Client: How does a small helical binder grip a site where greasy phenylalanine rings lie among polar loops? The target is a DUF4430 domain-containing protein.

Target sequence: MISLNLGKQFWMWMAAFFVCTTITGFYASIFYYTQAESAKANYEGLMRDLKDLTTIIDVKIDYGNGTIVWHNGTMIPTNSSLLTATTRIVKVEYSIGDFGAFILSINGLKGDSNHFWSWSYFDREKGDWVFGPVACDKWMLHNGDIISWTYVEF

Starting minibinder: SVEENFARLDFFEKQGLGIYSQASPEDRKRVDEMLAMIEKYKAEGNPTREQVREVYSLGWPVIERLAEQ

In silico complex, binder last:
């Protein structure tokens, strides 16, 4: 009869199993922790690089007929002009002179003798829209800029 | 508003000056008329929306012709 030897042997194997699972669990915890830290560092590095290379803006386009379309979260290369940003989101026709670009049409809606495409930026200090003081190709955009294109009737 | 009308006249003045060298002799005369009108309305100190429209409608055909070149 080996019941005492079997019972003692059982508890020895249970203890060995417990030690092995504990060591394995400890090692796996350290391994996954270091992998998580490395992945986090890589992600944070990529996000910083992307932030340095891009500018995010919001652009409103008011077609003057009650149709208003927001292009929020528009991502453009850093140091892009408003003209560059606009051409990325809609179809633009323009004429260039020494002052800069004059917008002729947006998405096929052409200006005429009584209608003109005007742009404005939102000035957070004033809490209001300010007419663009220069041609849109000479206006450099920064993160968080809010722009409006409006089809104005005179 | 008067402030908005001043800003638009100033923008159109800059555009007129910027296209002058590219315009035909006939169109330069039209640009000269537009610039004179802008100077007059700014000097009066109370530009109206109708005055801004008049300025724009005078200058638009020049812009249109340049765009077709």
């Amino acid at each position: 009869m080996i019941s005492l030897n079997l019972g003692k042997q059982f508890w020895m194997w249970m203890a060995a199993f417990f030690v092995c699972t504990t060591i394995t669990g400890f090692y796996a915890s350290i391994f996954y922790y270091t992998q998580a830290e490395s992945a986090k560092a890589n992600y944070e590095g990529l996000m910083r690089d992307l932030k340095d290379l891009t500018t995010i803006i919001d652009v409103k386009i008011d077609y003057g007929n009650g149709t208003i379309v927001w292009h929020n979260g528009t991502m453009i290369p850093t140091n892009s002009s408003l003209l560059t940003a606009t051409t990325r989101i809609v179809k633009v026709e323009y004429s260039i002179g020494d002052f800069g670009a004059f917008i002729l049409s947006i998405n096929g809606l052409k200006g005429d003798s009584n209608h003109f495409w005007s742009w404005s930026y939102f000035d957070r200090e004033k809490g209001d829209w300010v007419f663009g003081p220069v041609a849109c190709d000479k206006w450099m955009l920064h993160n968080g800029d809010i722009i409006s294109w409006t089809y104005v009737e005179f | 508003s008067v402030e908005e009308n001043f800003a638009r006249l100033d923008f159109f003045e800059k555009q007129g000056l910027g296209i002058y060298s590219q315009a035909s002799p006939e169109d330069r005369k039209r640009v000269d008329e537009m610039l004179a009108m802008i100077e007059k309305y700014k000097a009066e100190g109370n530009p109206t929306r109708e005055q801004v429209r008049e300025v724009y409608s005078l200058g638009w055909p020049v812009i249109e012709r340049l765009a077709e070149q």

Consultant: It has to cover those rings without stranding polar groups that would otherwise bond with water. Every structure and outcome here is computed, not measured. Substitutions are always in the binder, whose first and third helices face the site; the residues they contact are the target's.

Client: Suppose we swap arginine 8 to isoleucine and glutamine 22 to lysine, in the first helix. The arginine hydrogen-bonds to Ser118 and touches Phe131 and Phe154; the glutamine grazes Ile96 and Gly97. Is that an upgrade?

Consultant: Yes, a large predicted upgrade, making this the current lead. The isoleucine keeps only Phe131, and the lysine hydrogen-bonds to Ile96's backbone. Removing a charge beside the rings may help, as may the new bond.

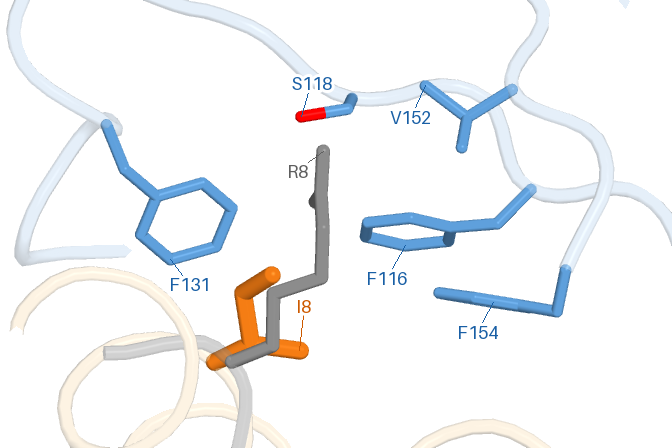
Arginine 8 (gray, old) to isoleucine (orange, new), with target Ser118, Phe131 and Phe154 (blue). These views use one predicted model apiece and draw its polar contacts as dashes; the discussion ignores those that don't recur across predictions.

Client: Take glutamine 15 to phenylalanine, serine 57 to glutamate and tryptophan 60 to asparagine. The glutamine touches Phe102, the serine brushes Ser113, and the tryptophan spans Phe102, Leu104 and Gly111 through Ser113. Does this design hold on as well?

Consultant: No, its predicted hold is far weaker. The phenylalanine adds Phe99, but the asparagine makes no lasting contact, so losing the tryptophan's nonpolar cover plausibly contributes.

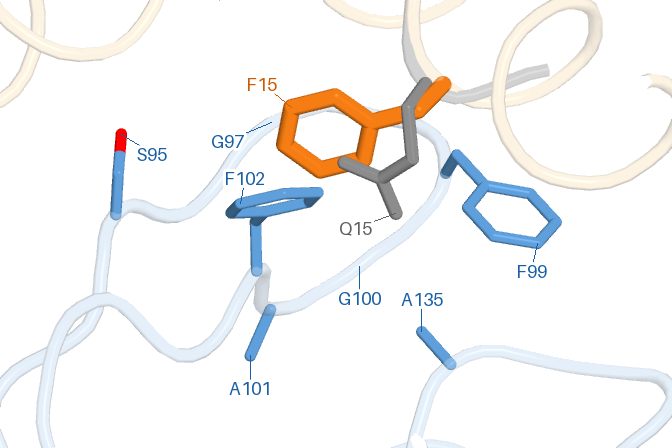
Glutamine 15 to phenylalanine, with target Phe99 and Phe102.

Client: Do isoleucine 63 to phenylalanine and leucine 66 to isoleucine improve things, or are they a liability? Position 63 meets Phe102; 66 has no regular partner.

Consultant: Neither; the prediction is neutral, and the lead stays. The ring keeps Phe102 and the new isoleucine reaches Ser95, while binder Ala67 loses Leu104, perhaps an even trade.

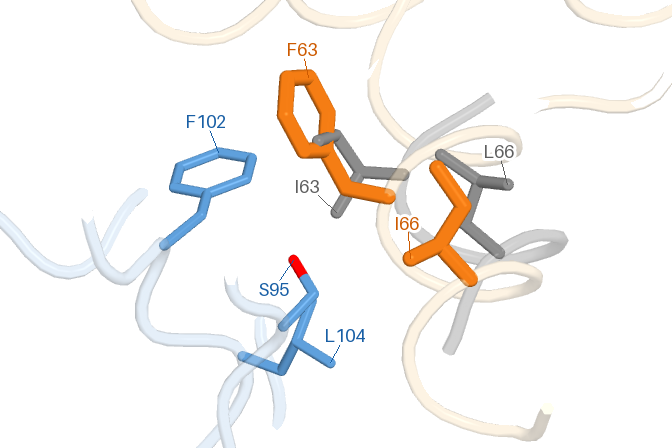
Isoleucine 63 to phenylalanine and leucine 66 to isoleucine, with target Ser95 and Phe102.

Client: Tell me whether leucine 17 to methionine and glutamate 64 to aspartate affect predicted binding. The leucine rests on Phe99; the glutamate skims Lys110.

Consultant: They don't appear to, so neither is kept. Methionine retains Phe99, and aspartate forms a salt bridge with Lys110, possibly worth little in competition with water.

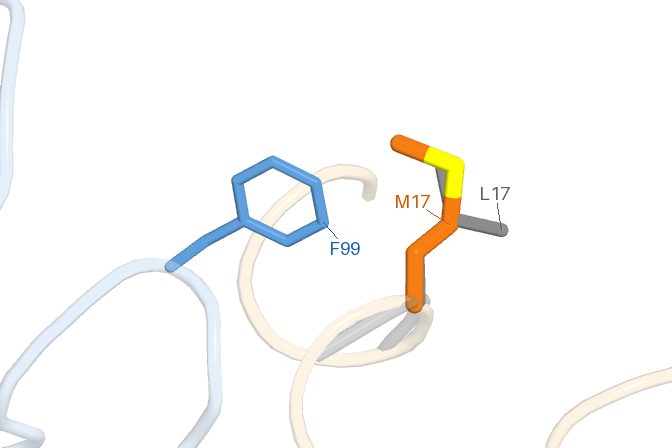
Leucine 17 to methionine, with target Phe99.

Client: Consider phenylalanine 11 to methionine, valine 52 to leucine and arginine 53 to serine. The ring nestles among Phe102, Phe116, Phe131, Val134 and Ala135; the others touch Phe154. Is predicted binding raised, lowered or preserved?

Consultant: Lowered sharply. Both Phe154 contacts survive, but methionine retains only Phe131, suggesting that a flexible chain cannot replace the ring.

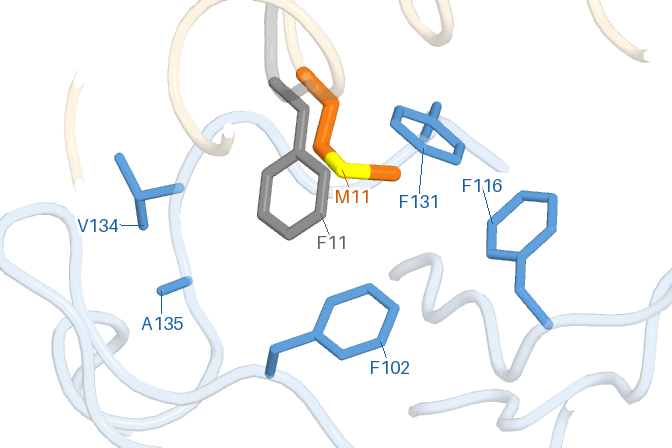
Phenylalanine 11 to methionine, with target Phe102, Phe116 and Phe131.

Client: Suppose phenylalanine 11 to tryptophan and phenylalanine 12 to tyrosine are present. The first ring occupies that same cluster; the second meets Phe116 and Phe154. Is this a poorer binder?

Consultant: Yes, far poorer in prediction, with no reliable placement on the target. The larger rings may not fit, though there are no contacts to confirm it.

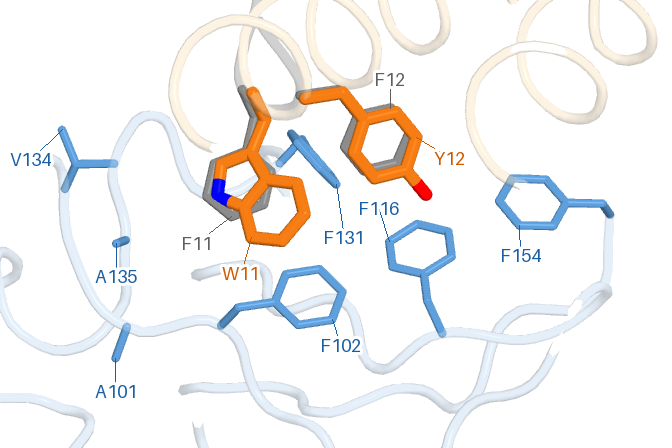
Phenylalanine 11 to tryptophan and phenylalanine 12 to tyrosine, with target Phe102, Phe116 and Phe154.

Client: Would alanine 7 to tyrosine with phenylalanine 12 to methionine be an upgrade? The alanine touches Phe131, the ring Phe116 and Phe154.

Consultant: No, a steep predicted downgrade, and the bound arrangement is uncertain. Crowding at 7 or losing the ring at 12 could be responsible.

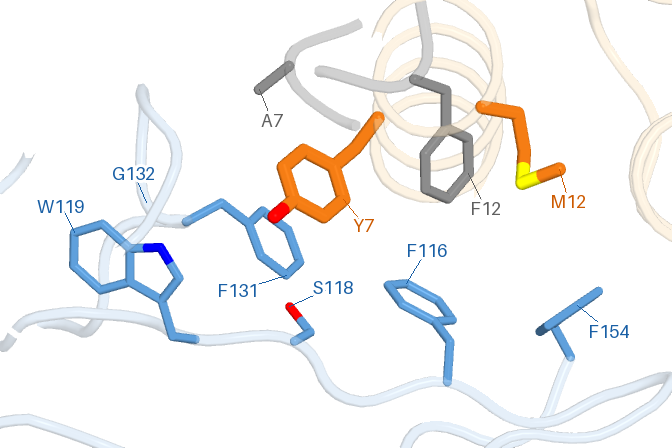
Alanine 7 to tyrosine and phenylalanine 12 to methionine, with target Phe116, Phe131 and Phe154.

Client: Take isoleucine 8 to methionine and tyrosine 56 to histidine. The isoleucine touches Phe131. The tyrosine, in the third helix, hydrogen-bonds to the Asp112 and His115 backbones and lies against Ser113, His115, Phe116 and Phe154. Does the design hold on as well?

Consultant: No, it is predicted to hold less well. Histidine keeps both bonds but stops packing against His115. Methionine adds Phe116, while binder Phe11 loses Val134 and Ala135, suggesting disturbed packing.

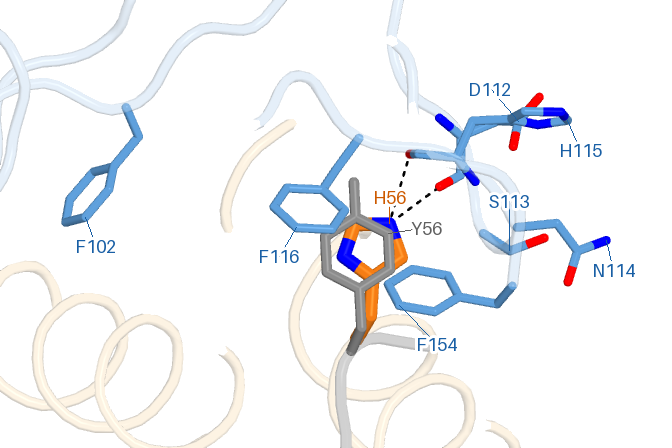
Tyrosine 56 to histidine, with target Asp112, His115 and Phe116.

Client: Are isoleucine 8 to leucine and phenylalanine 12 to aspartate an improvement or a liability? The originals cover Phe131, Phe116 and Phe154 between them.

Consultant: A severe predicted liability, with no dependable complex. Burying a carboxylate among aromatic rings is the likely cost.

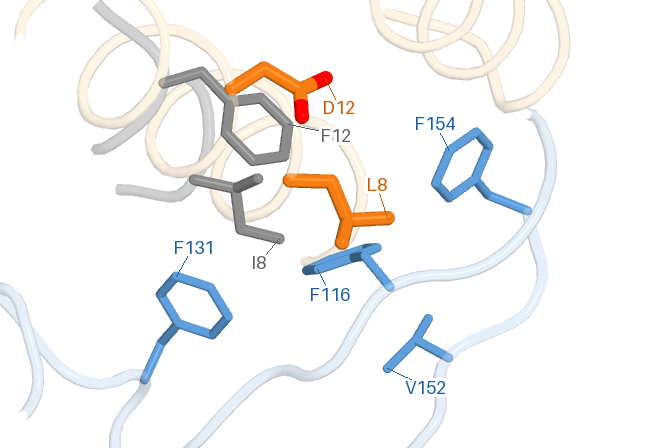
Isoleucine 8 to leucine and phenylalanine 12 to aspartate, with target Phe116, Phe131 and Phe154.

Client: Tell me whether phenylalanine 11 to tyrosine and glutamine 15 to isoleucine matter. The ring sits in its aromatic cluster, the glutamine against Phe102.

Consultant: They seem to: modelled binding weakens greatly. Isoleucine adds Phe99, but tyrosine keeps only Phe131, and the bonds to the Ile96 and Asp98 backbones vanish. The hydroxyl may be unwelcome in a nonpolar niche.

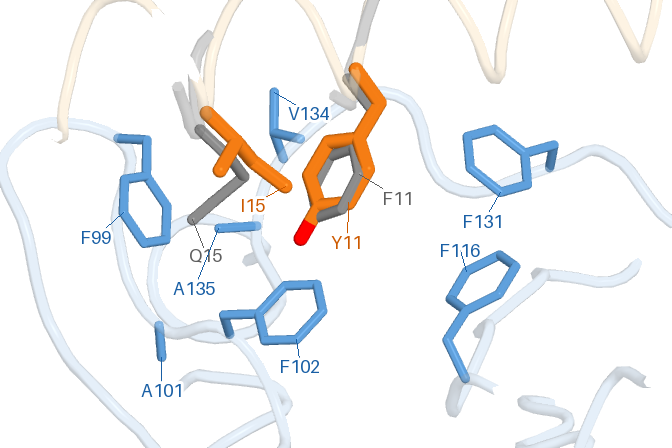
Phenylalanine 11 to tyrosine and glutamine 15 to isoleucine, with target Phe99, Phe102 and Phe131.

Client: Consider arginine 53 to methionine and tyrosine 56 to alanine. Both originals touch Phe154, and the tyrosine bonds to target backbone. Does predicted binding rise, fall or hold?

Consultant: It falls a long way, leaving no trustworthy placement. Alanine presumably replaces neither the tyrosine's packing nor its hydrogen bonds.

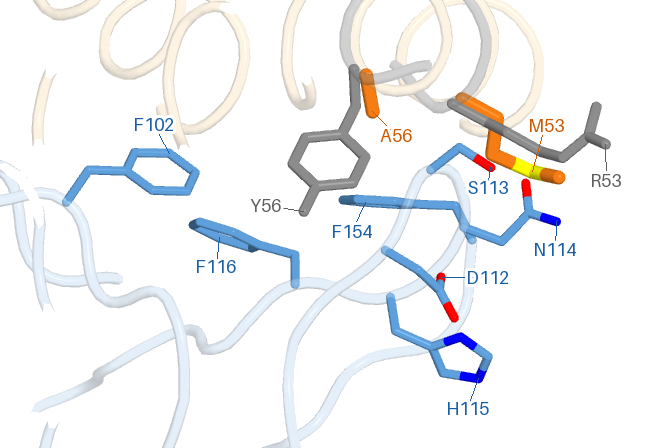
Tyrosine 56 to alanine and arginine 53 to methionine, overlaid on the earlier design's pose, with target Asp112, His115 and Phe154.

Client: Suppose we have isoleucine 8 to valine, tyrosine 56 to tryptophan and glutamate 64 to aspartate. The originals respectively touch Phe131, bond to Asp112 and His115, and graze Lys110. Is the binder poorer?

Consultant: Yes, it is expected to be poorer. Valine keeps Phe131, tryptophan keeps both bonds and adds Phe102, and aspartate pairs with Lys110. However, binder Phe11 loses Phe116 and Ala135, and binder Trp60 loses Phe102, so the bigger ring may displace its neighbours.

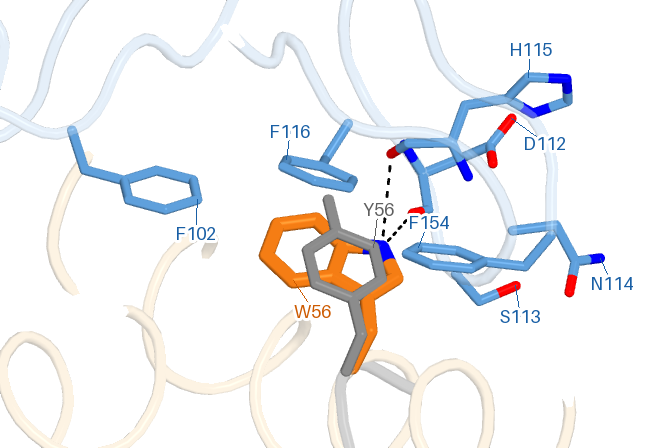
Tyrosine 56 to tryptophan, with target Phe102, Asp112 and His115.

Client: Would leucine 17 to tryptophan, tyrosine 56 to asparagine and isoleucine 63 to aspartate be an upgrade? The originals' partners include Phe99, Phe116 and Phe102, respectively.

Consultant: No, a major predicted downgrade, without a credible bound structure. Small polar groups at 56 and 63 probably cover the target's rings poorly, though the tryptophan could also interfere.

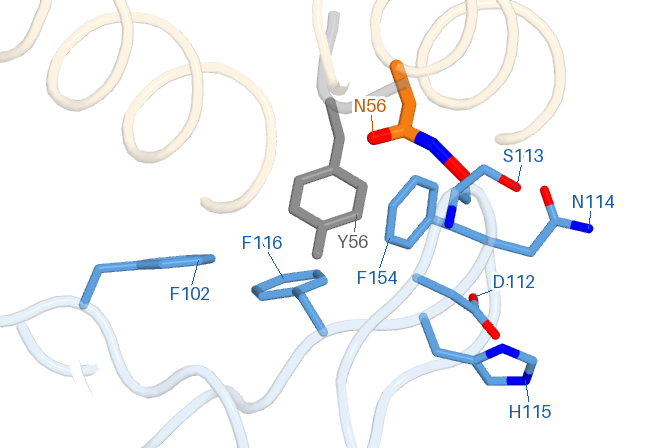
Tyrosine 56 to asparagine, with target Asp112, His115 and Phe116.

Client: Take tyrosine 56 to histidine, tryptophan 60 to leucine and isoleucine 63 to phenylalanine. Both old rings meet Asp112 and Ser113; the tryptophan and isoleucine share Phe102. Does this hold on as well?

Consultant: Yes, and even better in prediction; it becomes the current lead. Histidine bonds to Asp112's backbone and touches Phe116 and Phe154, leucine meets Asp112, and phenylalanine covers Phe102. Binder Phe12 gains Phe102, and binder Gln15 bonds to Ala101's backbone. The same histidine appears in a weaker design and the same phenylalanine in a neutral one, so the combination may matter, perhaps by letting the helices settle differently.

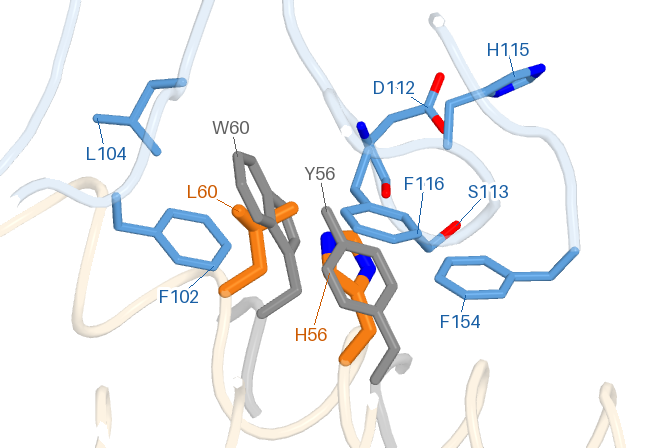
Tyrosine 56 to histidine and tryptophan 60 to leucine, with target Phe102, Asp112 and Phe116.

Client: Do lysine 14 to tyrosine and glycine 18 to tyrosine help, or are they a liability? The lysine lies against Phe99; the glycine bonds to Asp98, backbone to backbone.

Consultant: A heavy predicted liability, with the binder's position unresolved. A bulky side chain at 18 may block that close backbone approach.

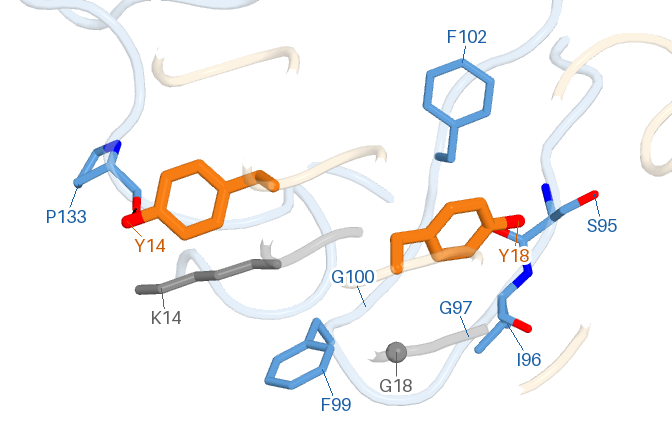
Glycine 18 to tyrosine and lysine 14 to tyrosine, with target Gly97 and Phe99.

Client: Tell me whether glutamate 4 to leucine and alanine 7 to lysine make a difference. The glutamate has no consistent contact; the alanine touches Phe131.

Consultant: They seem to: computed binding improves, and this becomes the current lead. Both new side chains lie against Phe131, so leucine and lysine's hydrocarbon stem probably cover it more fully.

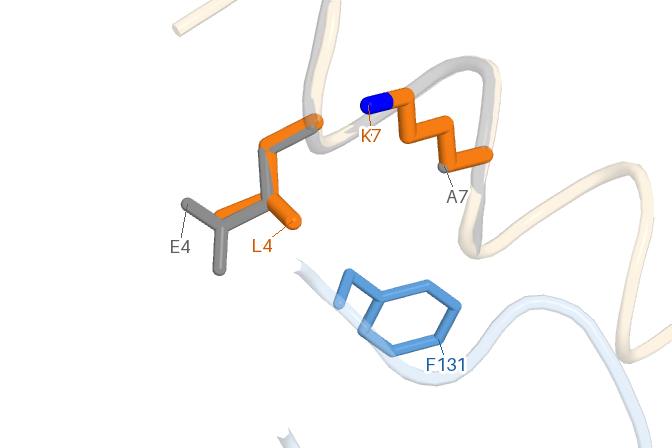
Alanine 7 to lysine and glutamate 4 to leucine, with target Phe131.

Client: Consider phenylalanine 12 to leucine, valine 52 to isoleucine and glutamate 64 to glutamine. The ring now touches Phe102 and Phe116, the valine meets Phe154, and the glutamate brushes Leu104 and Gly111. Is predicted binding raised, lowered or preserved?

Consultant: Lowered greatly. Leucine only grazes Phe102, while the other two keep their partners, which points to the missing ring.

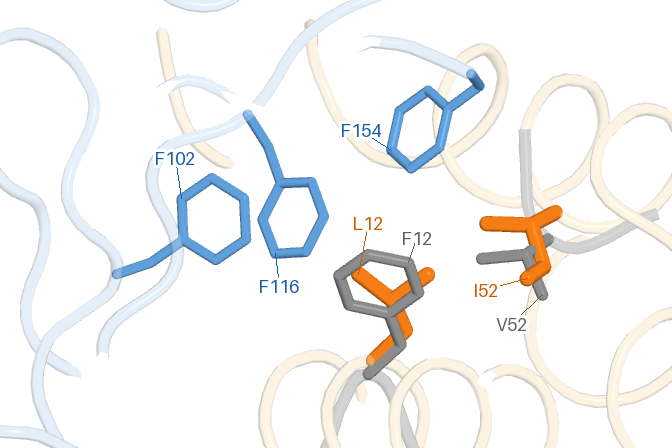
Phenylalanine 12 to leucine and valine 52 to isoleucine, with target Phe102, Phe116 and Phe154.

Client: Which design comes out best?

Consultant: The current lead, predicted to bind far better than the start, with a confidently modelled interface. It carries forward binder Leu4, Lys7, Ile8, Lys22, His56, Leu60 and Phe63.

Final sequence: SVELNFKILDFFEKQGLGIYSKASPEDRKRVDEMLAMIEKYKAEGNPTREQVREVHSLGLPVFERLAEQ

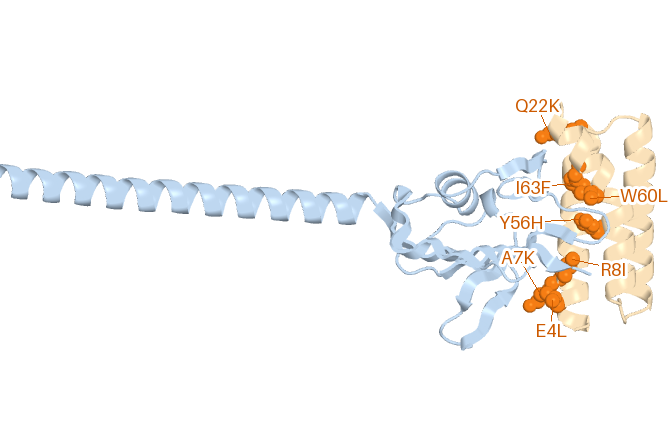
The final complex, with the target pale blue, the binder pale orange and side chains differing from the start as orange spheres.

Client: So what does this target want?

Consultant: The predictions favor phenylalanines at binder positions 11 and 12, against target Phe102, Phe116 and Phe131. Around them they favor hydrocarbon surface at 4, 7 and 8 over Phe131, and a nonpolar side chain at 63 over Phe102. Position 56 suits a hydrogen-bonding ring beside Asp112's backbone: tyrosine, or histidine when accompanied by binder Leu60 and Phe63. The best design also reaches target backbone through binder Gln15, Gly18 and Lys22.

They disfavor replacing either central phenylalanine, even with another aromatic, as well as alanine or asparagine at 56, small polar residues at 60 or 63, and bulk at 18. A salt bridge to target Lys110 brings no evident gain. Because the substitutions come in groups, each preference for a single position remains an inference.